Q: The target is an LPD7 domain-containing protein from Campylobacter jejuni, possibly just one domain of it.

Target sequence: MYQNIKHDFSNYYFDKEKKEFFNRKLDFKVQDNGDSIALNSKNSQNMSEKVSLMLKMAMAKGWDLDNLNIKGSDKFKAEYYKQIAEIQKNKIKELENDLKAKEQKNNE

Starting minibinder, 82 residues: MDEELIEEVREILDEMDAKLEEGFAILRNGGSLPPRLMMALAKQLGYLMKNLRILRMVLKNAEEGKEIEEEEDTDEPNPENQ

How does this design sit?

A: Its two helices lie along a long target helix, with binder Met16, Leu41, Leu48 and Leu55 covering a stripe that includes target Tyr81, Ala85, Ile92 and Leu99. An acidic tail carries a short strand toward target Ile37. Every structure and effect here is predicted, with no input from binding measurements.

Q: What does D75A do?

A: Binder Asp75, in that strand, rests against target Phe76. With alanine, the modelled interaction gets much stronger, and this variant becomes the parent, the design on which further mutations are made. Ala75 forms a backbone hydrogen bond with target Ile37, while binder Asp73 and Thr74 pair likewise with target Leu39 and Lys71. Removing a charge from hydrophobic surroundings probably lets the strand settle against the target's strands.

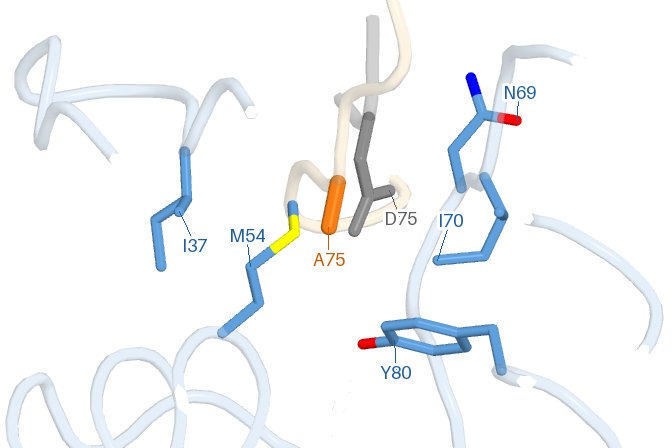
D75A near target Ile37 and Ile70, with the old binder overlaid on the new pose, the old side chain gray, the new orange and target residues blue. In every panel, a dashed line is a polar contact in that particular model; a bond that most other predictions lack is treated as absent in the text.

Q: And E71H?

A: Binder Glu71, in a loop, grazes target Lys71, Gly72 and Ser73. The modelled interaction is about the same, so the parent stays. Histidine skims the same residues, apparently too lightly to matter.

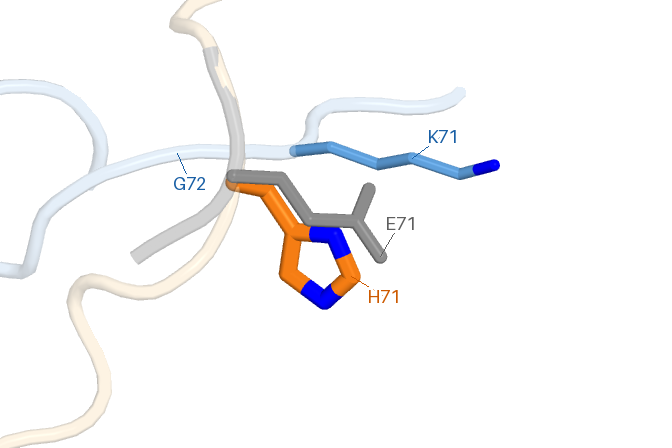
E71H beside target Lys71 and Gly72.

Q: What about E22Q, in the binder's first helix?

A: Glu22 sits near another negative charge, target Glu96. The mutation leaves the modelled interaction much as it was and is not kept. Glutamine only brushes Glu96, and any repulsion it relieves seems minor.

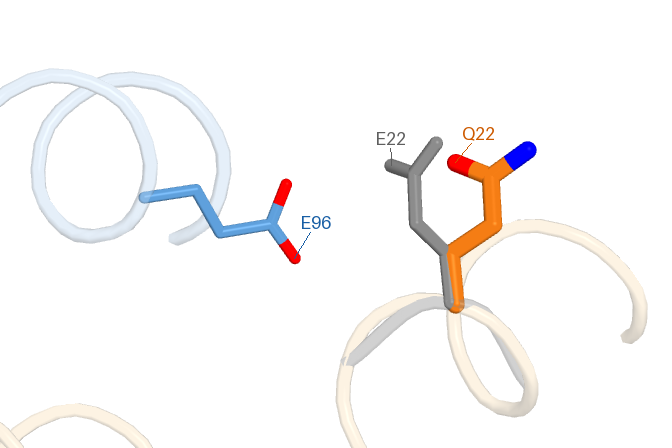
E22Q beside target Glu96.

Q: How does L48F fare?

A: Leu48, in the binder's second helix, lies against target Ala85, Gln88 and Ile92. The modelled interaction gets weaker, so the parent stands. Phenylalanine keeps those partners and reaches target Lys89, but binder Gln44 loses touch with Ile92. The ring may be too bulky for the space between the helices.

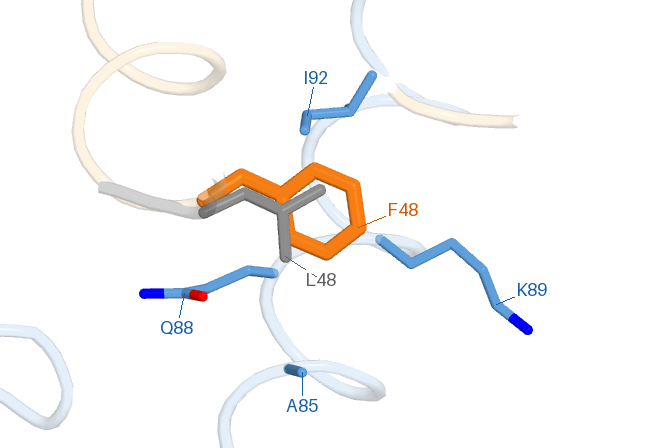
L48F among target Ala85, Gln88, Lys89 and Ile92.

Q: What happens with E67I?

A: Glu67, in the loop leading to the binder's strand, makes only glancing contact with target Asp74. Here the modelled interaction gets much weaker, and the mutation is dropped. No reliable pose emerges, so contacts cannot explain the loss. A branched hydrophobic side chain may suit this loop poorly.

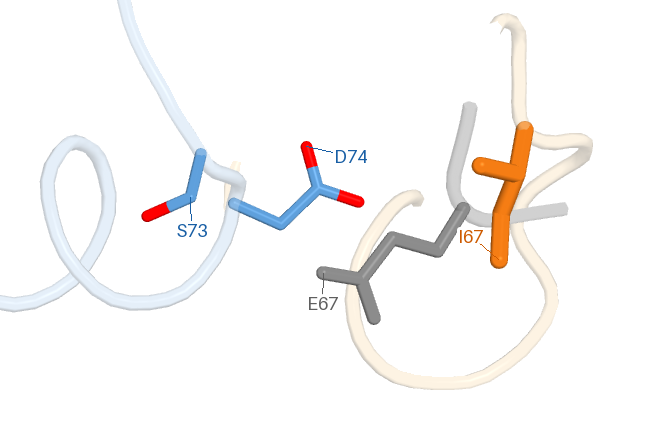
E67I overlaid on the parent's pose, near target Ser73 and Asp74.

Q: And E67K, at the same position?

A: This reverses the charge beside target Asp74. The modelled interaction hardly shifts, and the parent remains. Lysine finds no lasting partner, which suggests that neither the negative charge nor that light contact is essential.

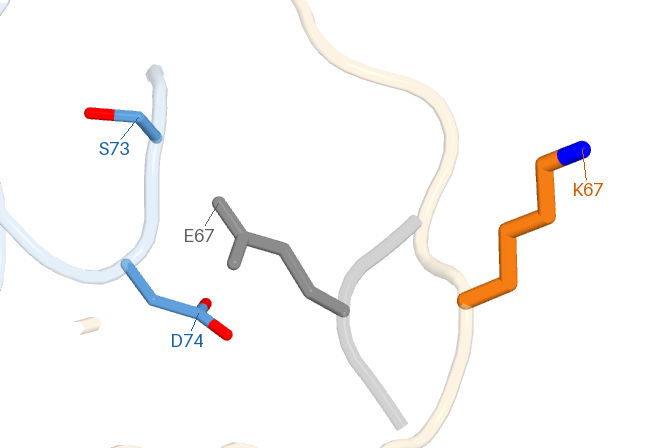
E67K near target Ser73 and Asp74.

Q: What does E72T change?

A: Binder Glu72, also in the loop, skims target Ala38, Leu39, Lys71 and Gly72. With the modelled interaction holding level, the mutation is left behind. Threonine touches the same residues just as faintly.

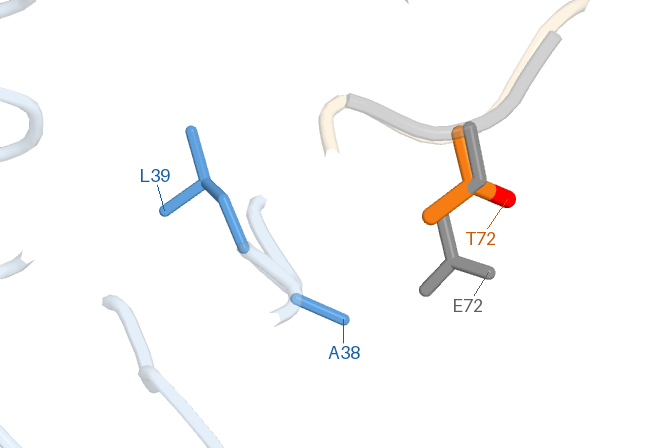
E72T beside target Ala38 and Leu39.

Q: What about E67Q?

A: Again the binder glutamate grazing target Asp74 is replaced. The modelled interaction is essentially unchanged, as is the parent. Glutamine retains the light contact. Since glutamate, lysine and glutamine all serve and isoleucine does not, the position probably prefers a flexible polar residue.

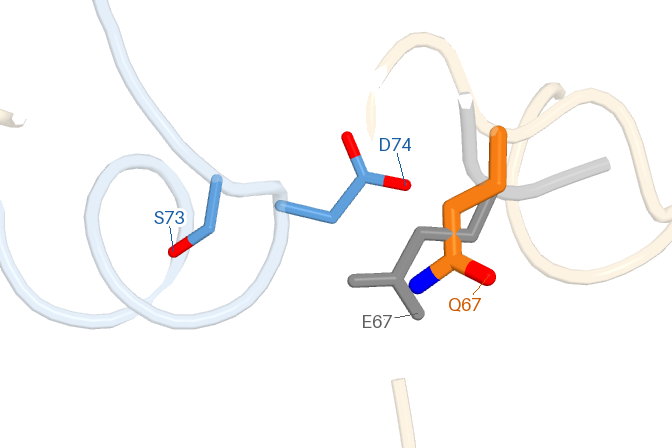
E67Q near target Ser73 and Asp74.

Q: How does the round with I54T go?

A: Ile54, in the binder's second helix, leans on target Tyr81. Threonine gives a similar modelled interaction and is not adopted. It still meets the ring, and binder Val58 now does too, perhaps compensating for the smaller side chain.

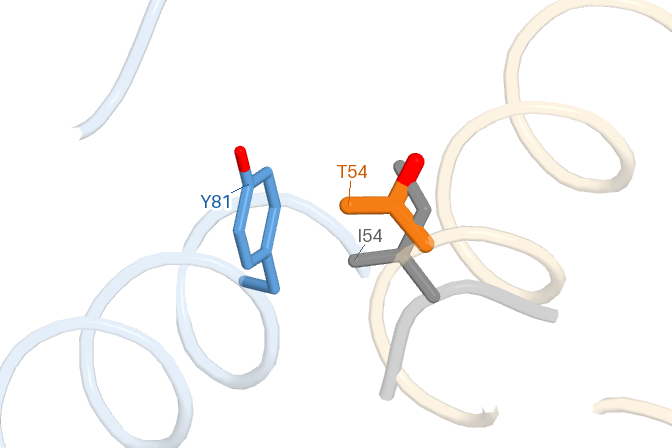
I54T against target Tyr81.

Q: And E15Y?

A: Glu15, in the binder's first helix, forms a salt bridge with target Lys89 but lies near the acidic target Glu86. There is no real change in the modelled interaction, so glutamate stays. Tyrosine lies against Lys89 and hydrogen-bonds to it, plausibly an even trade.

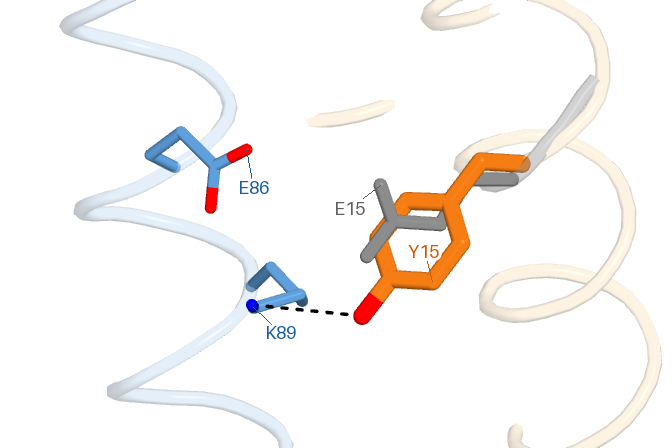
E15Y beside target Glu86 and Lys89.

Q: What follows from E70R?

A: In the parent, binder loop residue Glu70 has no consistent target contact. The modelled interaction stays about level, and the mutation is set aside. Arginine merely brushes target Gly72 and Ser73.

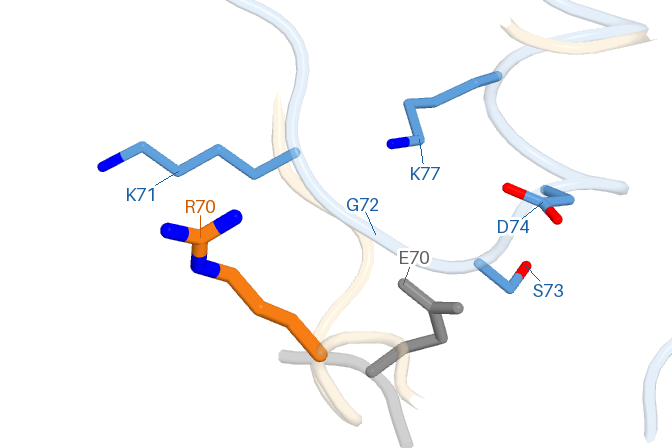
E70R near target Gly72, Ser73 and Asp74.

Q: And E76K, in the binder's strand?

A: Glu76 touches target Ser36 and hydrogen-bonds to target Asn69, both backbone to backbone and through a side chain. The modelled interaction is little altered, leaving the parent in place. Lysine loses the side-chain bond but keeps the Ser36 contact and the backbone pairing, which probably matters more.

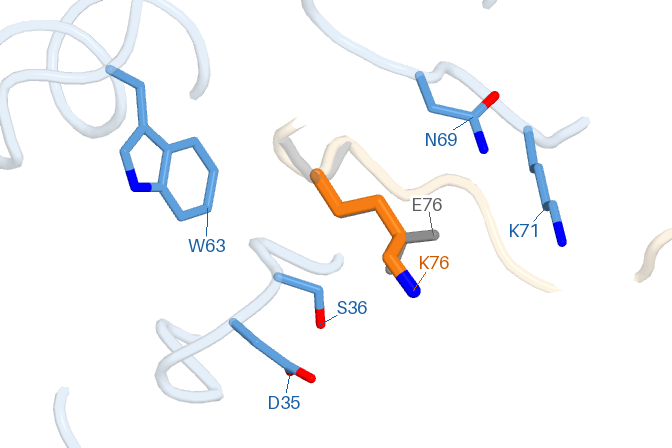
E76K near target Ser36, Asn69 and Lys71.

Q: What does L48T do?

A: Binder Leu48 still sits against target Ala85, Gln88 and Ile92. The modelled interaction gets stronger, and L48T joins D75A in the parent. Threonine keeps Gln88 and Ile92 but gives up Ala85. Contacts along the binder's first helix rearrange, with Ile12 reaching target Glu86 and Met16 trading Glu86 for Gln88. Taken with the phenylalanine result, this suggests that a smaller residue lets the helices seat better.

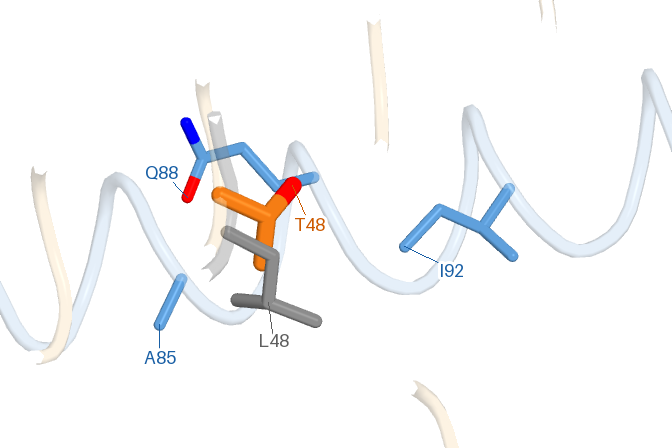
L48T among target Ala85, Gln88 and Ile92.

Q: What about N61R?

A: Asn61, late in the binder's second helix, has no regular partner on the target. Arginine makes the modelled interaction stronger and is carried forward. It forms a salt bridge with target Asp74, which probably outweighs its closeness to the positive target Lys77. Elsewhere, binder Met1 gains contact with Asp74, while binder Asp2 loses a salt bridge with target Lys75.

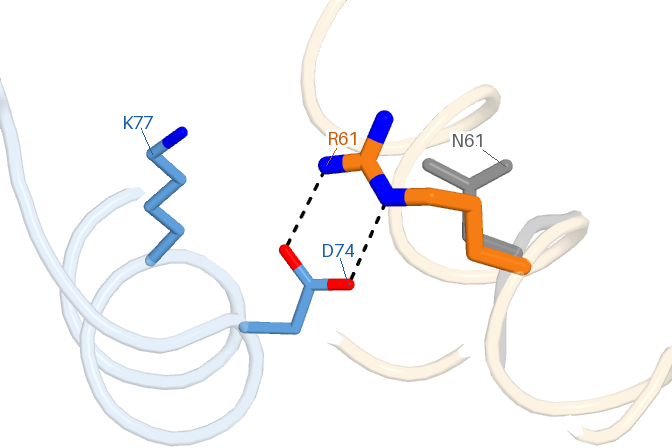
N61R beside target Asp74 and Lys77.

Q: How does I54V compare with that parent?

A: Binder Ile54 rests on target Tyr81. The modelled interaction comes out about equal, so isoleucine stays. Valine also reaches the ring, and as with threonine, the shorter side chain seems sufficient.

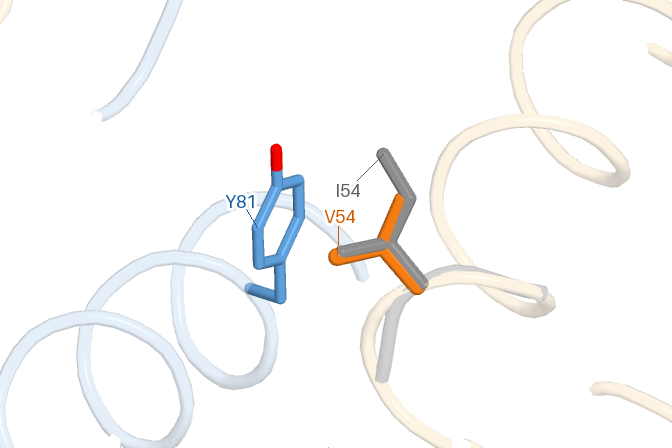
I54V against target Tyr81.

Q: And E71S?

A: Binder Glu71 now lies against target Gly72. Serine makes no clear difference to the modelled interaction and is not retained. It has no persistent target contact, so touching Gly72 appears dispensable.

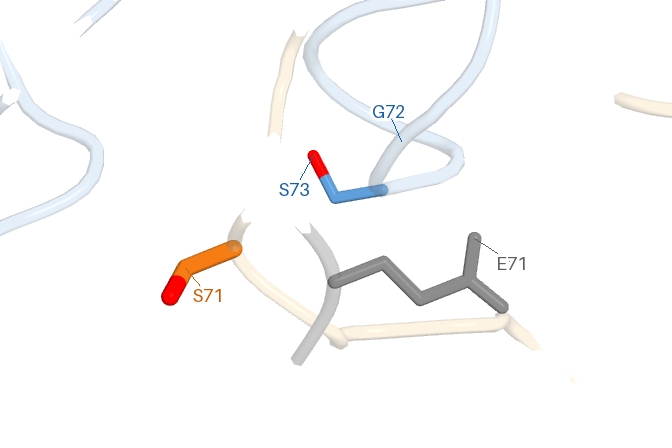
E71S near target Gly72 and Ser73.

Q: What happens with M1G?

A: Met1, at the binder's N-terminus, lies against target Asp74 and Ala78. The modelled interaction gets weaker, and the parent keeps methionine. Glycine makes no stable contact, and binder Ile12 and Met16 both lose target Ala85. The methionine side chain may help hold the first helix in position.

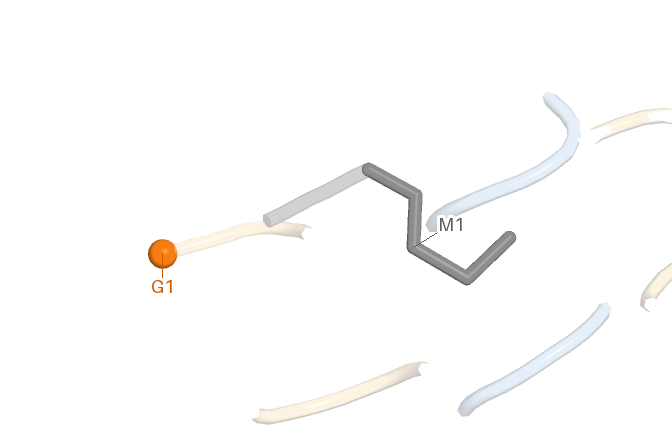
M1G with the old binder overlaid on the new pose and no target residue close enough to draw.

Q: Which design is best overall?

A: The one carrying D75A, L48T and N61R. Its modelled interaction is much stronger than the starting design's, and its interface is predicted with confidence.

Its sequence: MDEELIEEVREILDEMDAKLEEGFAILRNGGSLPPRLMMALAKQLGYTMKNLRILRMVLKRAEEGKEIEEEEDTAEPNPENQ

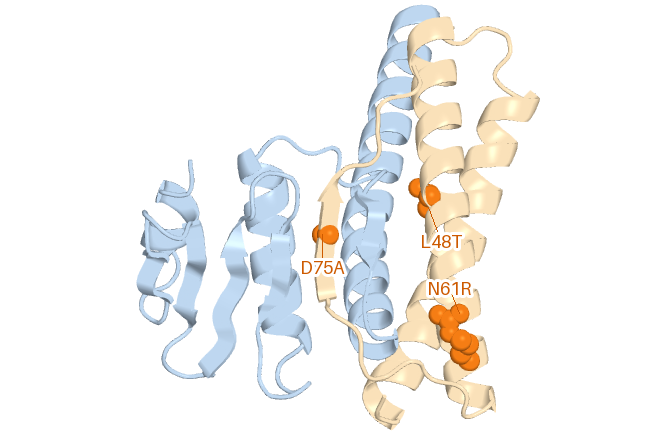
The final complex, with the target pale blue, the binder pale orange and the side chains from D75A, L48T and N61R as orange spheres.

Q: What does this target want from a binder?

A: The predictions favor a binder strand, spanning positions 73 to 76, whose backbone pairs with target Ile37, Leu39, Asn69 and Lys71. Small, uncharged alanine at 75 gives the largest gain. Along the target helix, they favor compact threonine at binder position 48, arginine at 61 to reach target Asp74, and methionine at 1. Binder Met16, Leu41 and Leu55 supply hydrophobic packing, though no round tests them, while position 54 accepts isoleucine, valine or threonine against target Tyr81.

The substitutions tried at binder positions 15, 22, 70, 71, 72 and 76 make little difference. The predictions disfavor aspartate at 75, a bulky ring at 48, glycine at 1, and isoleucine in place of a polar residue at 67.